Fitting a nanobody to bacterial methionine--tRNA ligase

This site on bacterial methionine--tRNA ligase posed a mixed chemical problem: aliphatic side chains lay among arginines, a lysine and exposed loop backbone. A binder had to cover greasy surface without leaving polar groups stripped of water and unpaired.

Target: MARPIPGVLDVFSIHKKSCLGEVVVSEETETQEGESVESTALISFEDFTKVELRTARVLEVEPHPKADRLWLLKIDGGDEQRQIVAGVRSHYTADELLGKTIIVVWNLQPAKIRGVESRGMLLAVQDGEVVRLMGPDGKVAPGCRVG

Starting nanobody: QVQLQESGGGLVQAGGSLRLSCAASGGSLGHLDVAWFRQAPGKAREFAAGIYPAIFFIDYEDSVKGRFTISRDNAKNTMYLQMNSLKPEDTAVYYCAAVGSWDDITADTLKNIDYWGKGTQVTVSS

Predicted starting complex, target first:
């Protein structure tokens, strides 16, 4: 009676989780398990410089009149105030947003979102069901360049 | 220009599940607002679910919240609708749609949609 050879499924691995999915770090294994990760297309630095990022201060927060998941933000970009629409209402109260310094794509073409004009786009991080705004590591003025 | 093709429709019993796919060709979906609409027999075409990537917003019609999940896979240039806990009322032709500019895609309206798929039939038997 022959014993089956034990399978070698073991991966000496350190699992690390990132926003790109779970990555299995293998050392002496034939098995690798991870989330699907899309291949990243490269851009030139010249293409990146077409995007104007700046700091902005949230001056006012109002509910969107036609969408219960959207905020209207009046923001101070240093030399100009404007309105943007943001889908972070499930993640931030008005009080949490007031006075916050955020990072905005300033030269995005205006858009109309559920009937309201938005003149820029805030940057945020999504980590599963958690959404967090991007901002400076410390206090800075509105209208600073971001690079 | 972008062309959209739905698949994955069919006949399913109440309580069952289907996954619809919407494959795009002739252009990328990656920066577009994308949505699923449905049209039940004798009714107008109505919004079901949508993704608005620039404002971190995913919206659902109230009758499908918690049962339907919209998603997309940019590498495959494909949008999906996972439909769980299906009811006879979900019987409809399902259309995928995409908008090249930020126009309103509302739960109640068909405004300024740039691209429509041909539709796929979903039939939910009781």
């Amino acid at each position: 009676m022959a014993r089956p050879i034990p399978g070698v499924l073991d991966v000496f691995s350190i699992h690390k989780k990132s926003c790109l999915g779970e990555v299995v770090v293998s050392e002496e294994t034939e098995t690798q398990e991870g989330e699907s990760v899309e291949s990243t297309a490269l851009i030139s630095f010249e293409d990146f410089t077409k995007v104007e990022l700046r700091t902005a201060r949230v001056l006012e927060v109002e509910p969107h009149p036609k969408a219960d998941r959207l905020w209207l933000l009046k923001i101070d970009g240093g030399d100009e105030q404007r309105q943007i629409v943001a889908g972070v209402r499930s993640h931030y109260t008005a009080d949490e947003l007031l006075g916050k310094t955020i990072i905005v794509v300033w030269n995005l073409q205006p858009a109309k979102i559920r009937g309201v004009e938005s003149r820029g786009m805030l940057l945020a991080v999504q980590d599963g069901e958690v959404v967090r705004l991007m901002g400076p590591d410390g206090k800075v003025a509105p209208g600073c360049r971001v690079g | 220009q972008v062309q959209l093709q739905e698949s994955g429709g069919g006949l399913v019993q109440a309580g069952g599940s289907l996954r619809l796919s919407c494959a795009a060709s002739g252009g990328s979906l990656g920066h577009l607002d994308v949505a699923w609409f449905r049209q039940a027999p004798g009714k107008a075409r109505e919004f079901a679910a949508g993704i608005y990537p620039a404002i971190f917003f995913i919206d659902y019609e109230d009758s499908v919240k918690g049962r339907f999940t919209i998603s997309r896979d940019n590498a495959k240039n494909t949008m999906y609708l996972q439909m769980n806990s299906l009811k006879p009322e979900d019987t409809a032709v399902y259309y995928c749609a995409a908008v090249g500019s930020w126009d309103d895609i509302t739960a109640d309206t068909l405004k300024n949609i740039d691209y429509w798929g041909k539709g796929t039939q979903v039939t939910v038997s009781s």

All structures and outcomes were computed rather than measured, by modelling each complex and comparing the interfaces. Numbering is sequential along each chain, not an antibody scheme, and edited residues are always the binder's.

The first step, Trp102→Tyr/Asp104→Glu in CDR3, lowered predicted affinity. Trp102 had rested on the target's Leu108, Ala111 and Ile113, while Asp104 hydrogen-bonded to its backbone at Arg114 and Gly115. The variant could not be placed reliably, and neither edit could be blamed alone.

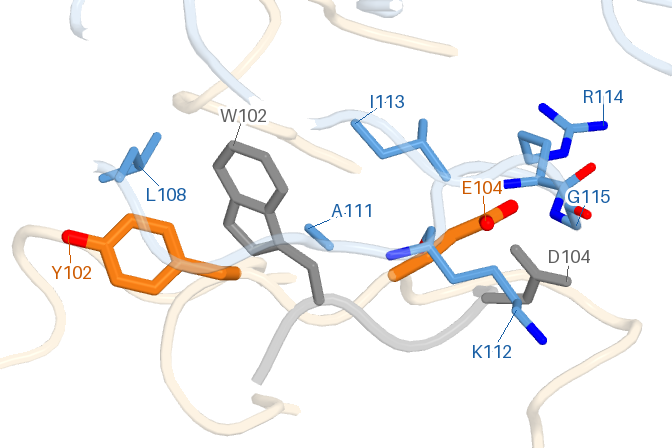
Trp102→Tyr/Asp104→Glu laid onto the earlier pose near Leu108, Ile113 and Arg114, with old side chains gray, new ones orange and target residues blue. Each close-up shows one of several predicted models, with close polar atoms joined by dashes; the text counts only contacts that most of the models share.

Trp102→Ile/Asp103→Glu left the ranking about level. Isoleucine only grazed the target's Lys112 and Ile113, and either acid at 103 just reached that lysine. The contacts did not explain why losing the indole's packing cost nothing evident.

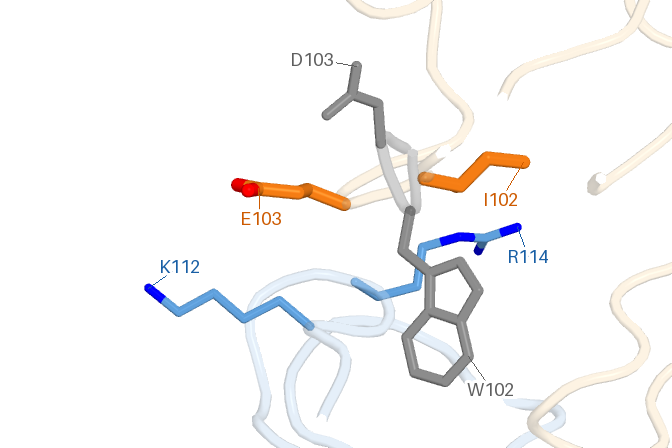
Trp102→Ile/Asp103→Glu near target Lys112 and Arg114, with the old binder laid onto the new pose.

Ile55→Val in CDR2 made little difference to computed binding. Isoleucine had touched the target's Leu70 and Ile113 and shared a backbone hydrogen bond with its Gly87. The valine variant's pose was uncertain.

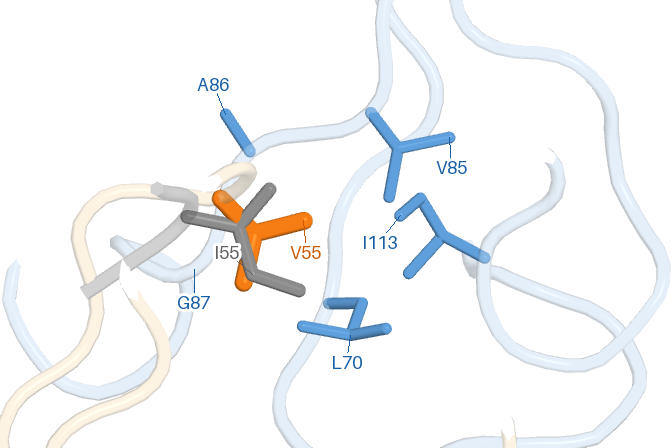
Ile55→Val near target Leu70, Gly87 and Ile113.

Phe57→Pro/Asp103→Glu scored below the start. Phe57, in CDR2, had lain against the target's Arg69 and Leu70. Proline removes the aromatic ring and constrains the backbone, either of which might have hurt, but no dependable pose emerged.

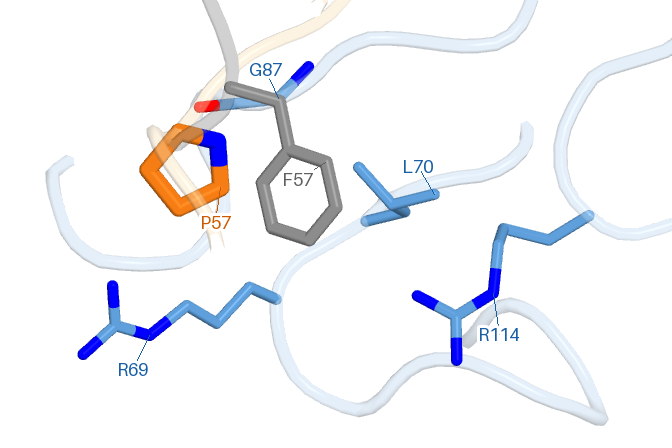
Phe57→Pro laid onto the earlier pose near target Arg69 and Leu70.

With Gly30→Arg/Ala107→Ser, predicted affinity rose sharply, and both edits were carried forward. Neither position, in CDR1 and CDR3 respectively, touched the target steadily before or after. Elsewhere, binder Phe57 gained packing against the target's Ala67 and Arg114, and binder Asp59 against that same arginine, suggesting an indirect effect on loop shape or docking.

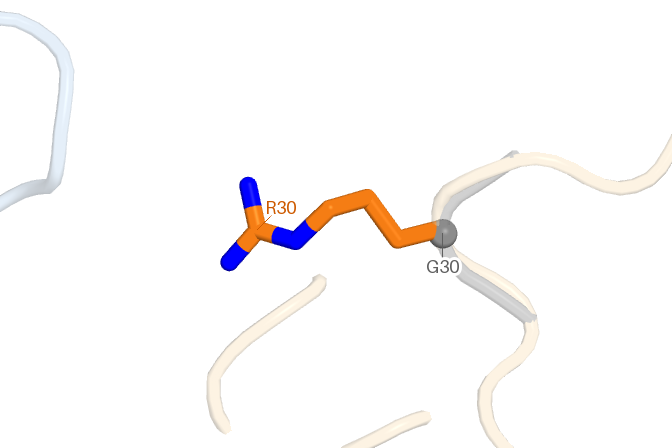
Gly30→Arg, with the old binder laid onto the new pose and no target residue close enough to draw.

Ile55→Val/Ile58→Thr ranked far lower than the best design so far. In that design, Ile55 bonded to the target's Gly87 and leaned on its Ile113 and Met121, while Ile58 skimmed its Arg69. Both edits removed hydrophobic bulk from CDR2, but the variant's contacts were unresolved.

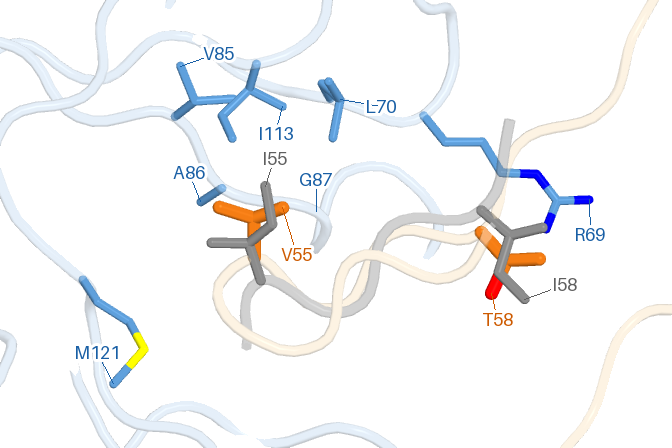
Ile55→Val/Ile58→Thr near target Arg69, Gly87, Ile113 and Met121.

Computed binding went down steeply with Asp59→Ser/Trp102→Tyr. Asp59, in CDR2, had formed a salt bridge with the target's Arg114, and Trp102 had supplemented its packing with a hydrogen bond to the target's Gln109 backbone. Serine lacks the charge and tyrosine presents its donor differently, both plausible costs, though the new pose was unreliable.

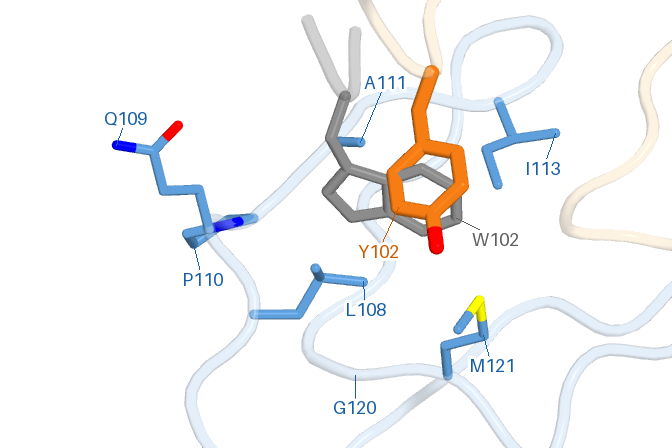
Trp102→Tyr near target Leu108, Gln109, Ala111 and Ile113.

Phe56→Tyr/Phe57→Leu gave a poorer predicted binder. Phe56 had covered the target's Ala124, Gln126 and Val131; tyrosine instead met its Val88 and Leu122 through Ala124, hydrogen-bonding to backbone there. Leu57 kept the target's Arg69 and Leu70 but lost Ala67 and Arg114. Other contacts with Arg114 also disappeared, and together these losses may have outweighed the new bonds.

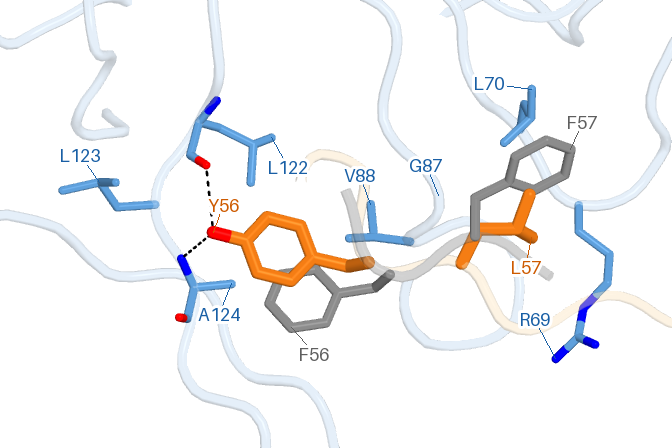
Phe56→Tyr/Phe57→Leu near target Arg69, Leu70, Leu122 and Ala124.

Phe56→Leu/Phe57→Trp also ranked lower. Leucine only brushed the patch that Phe56 had covered, and tryptophan traded the target's Arg69 for Ile113. Binder Asp59, Trp102 and Asp104 each lost contact too, so the altered bulk perhaps shifted the wider interface.

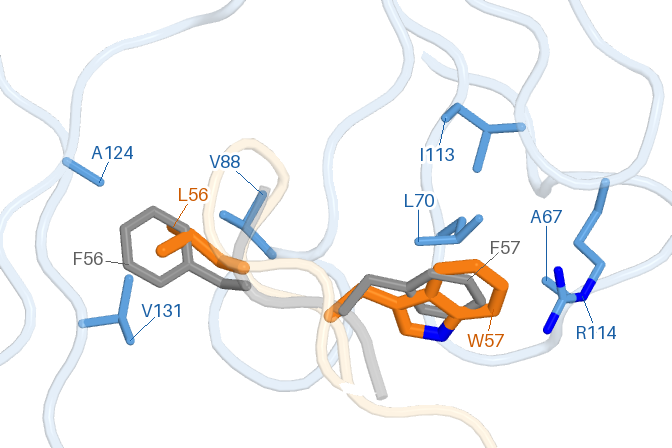
Phe56→Leu/Phe57→Trp near target Leu70, Ile113, Arg114 and Ala124.

Ile55→Val, now made alone on the best design so far, sent predicted affinity far down. No reliable pose showed what became of the contacts with target Gly87, Ile113 and Met121. An edit tolerated at the start had become costly, possibly because the improved fit depended more on isoleucine's extra carbon.

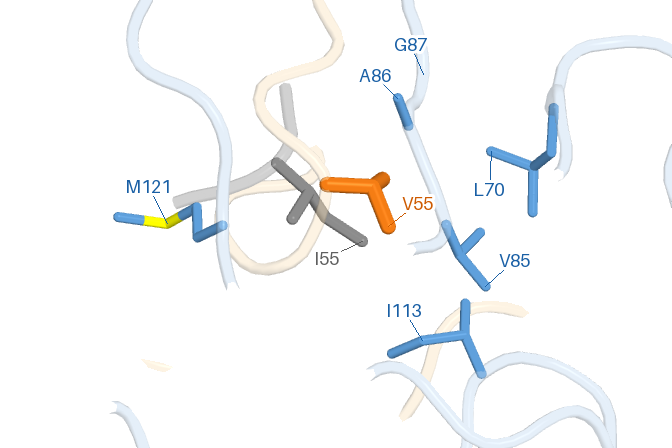
Ile55→Val near target Gly87, Ile113 and Met121.

Ser28→Ile/Phe56→Leu scored far below the best design so far. In CDR1, a hydrogen bond to the target's Glu38 gave way to packing on its Ser39, while Leu56 held only target Val131. Leucine again seemed a poor substitute for the ring, although its share of the loss was not isolated.

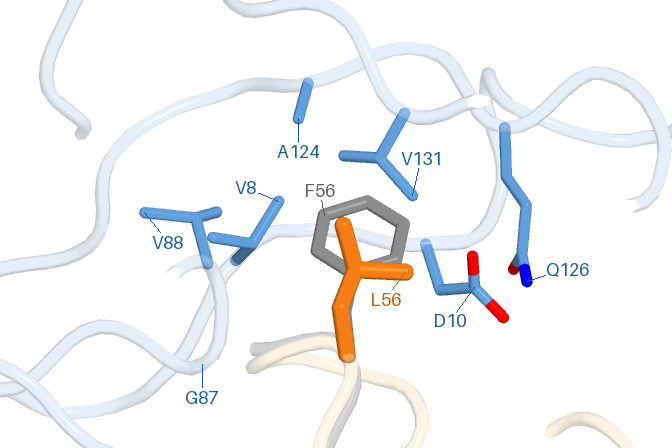
Phe56→Leu near target Ala124, Gln126 and Val131.

After Ala54→Phe/Phe56→Gln, computed binding was essentially unchanged. Phe54 settled against the target's Met121, which alanine had scarcely reached, and Gln56 lay on its Val88, Ala124 and Val131. A ring at 56 was therefore dispensable here, though the new one at 54 may have compensated.

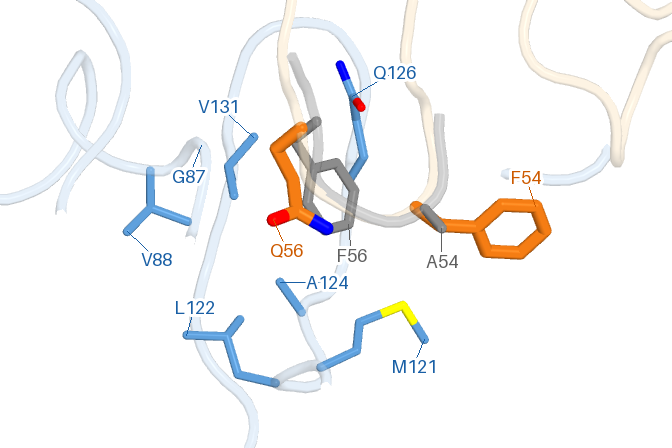
Ala54→Phe/Phe56→Gln near target Val88, Met121, Ala124 and Val131.

Gly27→Asn/Ile55→Leu was a much poorer predicted binder. Position 27 made no lasting contact either way. Leu55 kept the target's Gly87 and Ile113 but lost Met121, and binder Phe57, Asp59 and Asp104 each shed some packing. Leucine is as large as isoleucine, so branching may have mattered, if the CDR1 edit was not responsible.

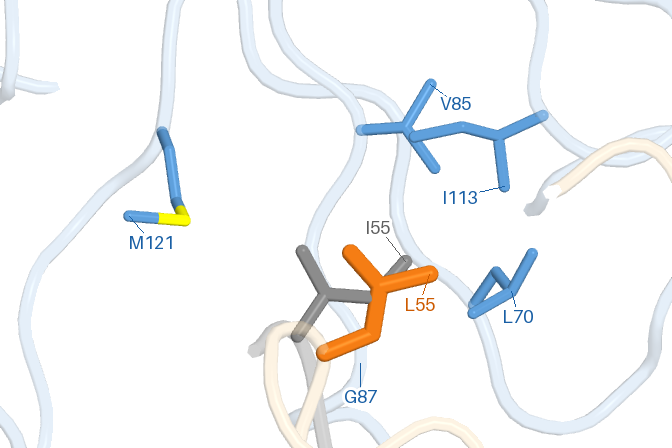
Ile55→Leu near target Gly87, Ile113 and Met121.

Phe56→Val/Asp59→Tyr ranked far lower. It removed both the ring on the target's Ala124 patch and the charge paired with its Arg114, a likely double cost, and the variant could not be positioned with confidence.

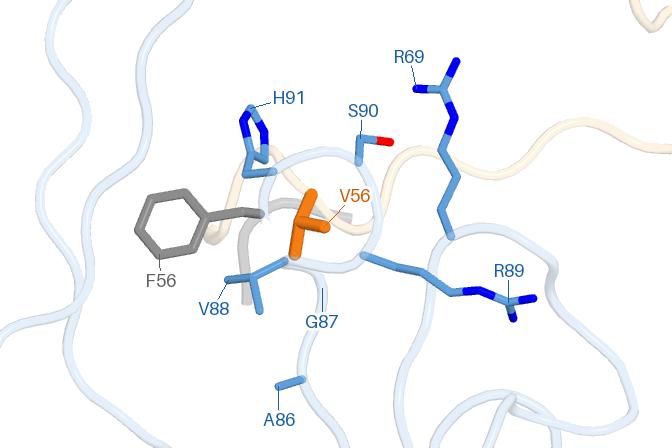
Phe56→Val laid onto the earlier pose near target Gly87 and Val88.

Ser28→Thr scored about even with the best design so far. Serine's hydrogen bond to the target's Glu38 faded to a glancing contact, suggesting that this bond contributed little.

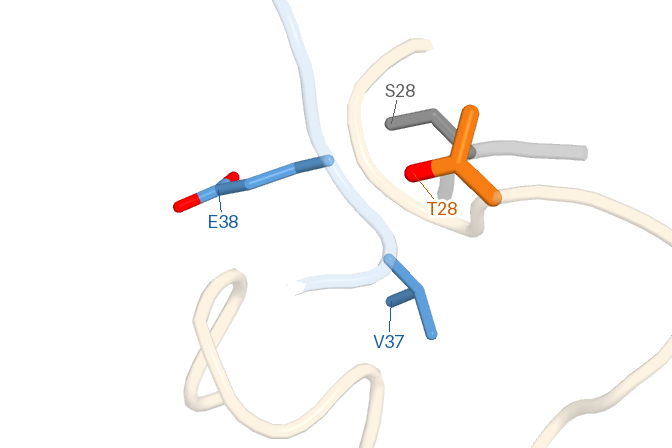
Ser28→Thr near target Val37 and Glu38.

Ser28→Thr/Ile105→Met raised predicted affinity, and both edits were kept. Thr28 had no persistent contact in place of serine's bond. Met105, in CDR3, preserved isoleucine's backbone hydrogen bond to the target's Arg114, which binder Phe47 now also touched. Since Thr28 alone had been neutral, the flexible methionine was the likelier cause.

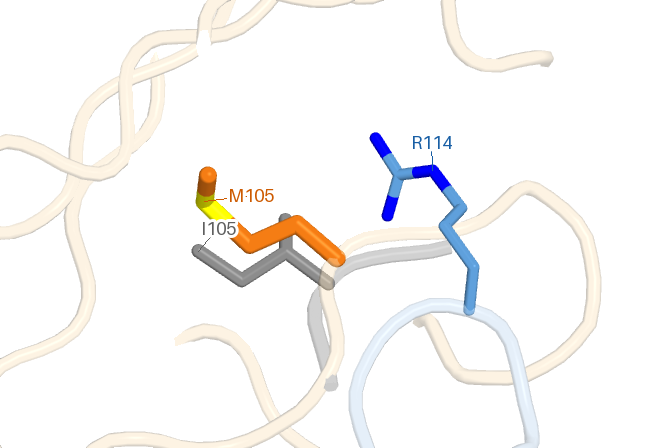
Ile105→Met near target Arg114.

Computed binding went up with Asp33→Asn in CDR1, which was carried forward. Neither residue contacted the target steadily. Binder Trp102 gained packing on the target's Pro110, Ser118 and Gly120, while binder Phe47 and Tyr52 let go of target Arg114. Removing the charge may have let CDR3 settle differently.

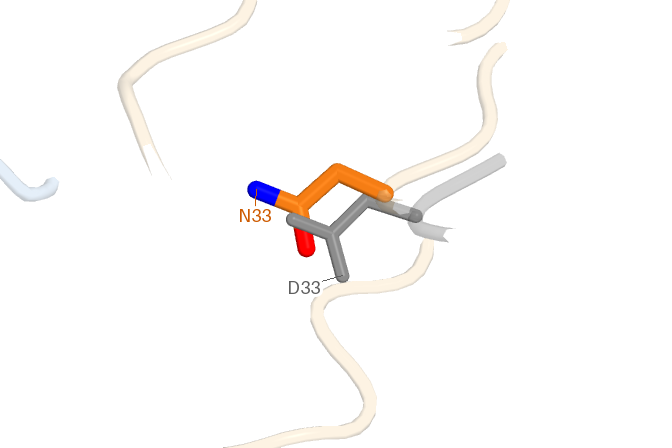
Asp33→Asn, with no target residue close enough to draw.

Phe56→Asn/Asp59→Gly scored below that design. Asparagine merely skimmed the target's Gly87, Gln126 and Val131, and glycine gave up the salt bridge to its Arg114. Binder Phe47 and Tyr52 returned to that arginine, apparently without making up the loss.

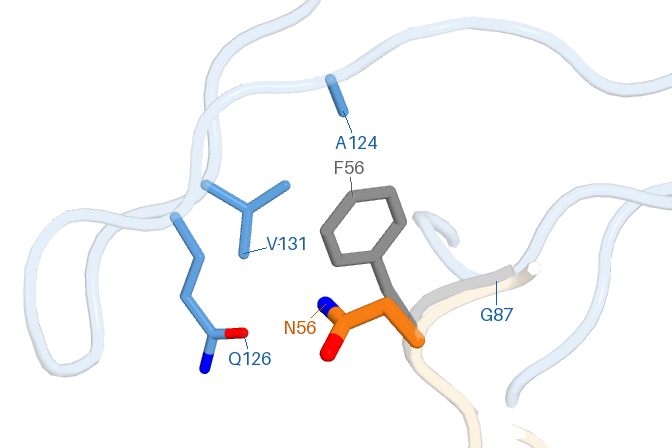
Phe56→Asn near target Gly87, Gln126 and Val131.

The best design overall carried Ser28→Thr/Gly30→Arg/Asp33→Asn/Ile105→Met/Ala107→Ser. It ranked far higher than the start, with a confidently predicted interface.

Final nanobody: QVQLQESGGGLVQAGGSLRLSCAASGGTLRHLNVAWFRQAPGKAREFAAGIYPAIFFIDYEDSVKGRFTISRDNAKNTMYLQMNSLKPEDTAVYYCAAVGSWDDMTSDTLKNIDYWGKGTQVTVSS

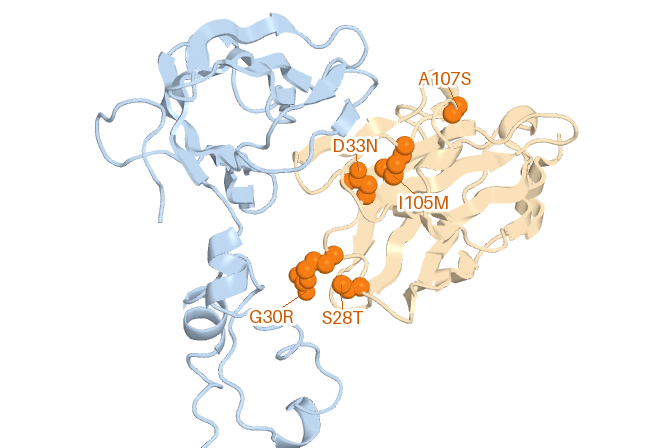
The final complex, with the target pale blue, the binder pale orange and side chains changed from the start as orange spheres.

The predictions favored a hydrophobic CDR2: Ile55 on the target's Ile113 and bonded to its Gly87 backbone, Phe56 over its Ala124, Gln126 and Val131, and Phe57 spanning its Ala67, Arg69, Leu70, Ile113 and Arg114. Acids suited the basic loop, with binder Asp59 pairing with target Arg114, and binder Asp103 and Asp104 bonding to the nearby target backbone. Binder Trp102 supplied broad packing, although an early variant with isoleucine there held level.

They argued against valine at 55 in the improved design and, less cleanly because the edits were paired, against leucine at 55, small or aliphatic residues at 56, tyrosine at 102, and replacing Phe57 or Asp59. The favored designs kept these central side chains and varied the surrounding CDR1 and CDR3 positions, whose side chains made little direct contact.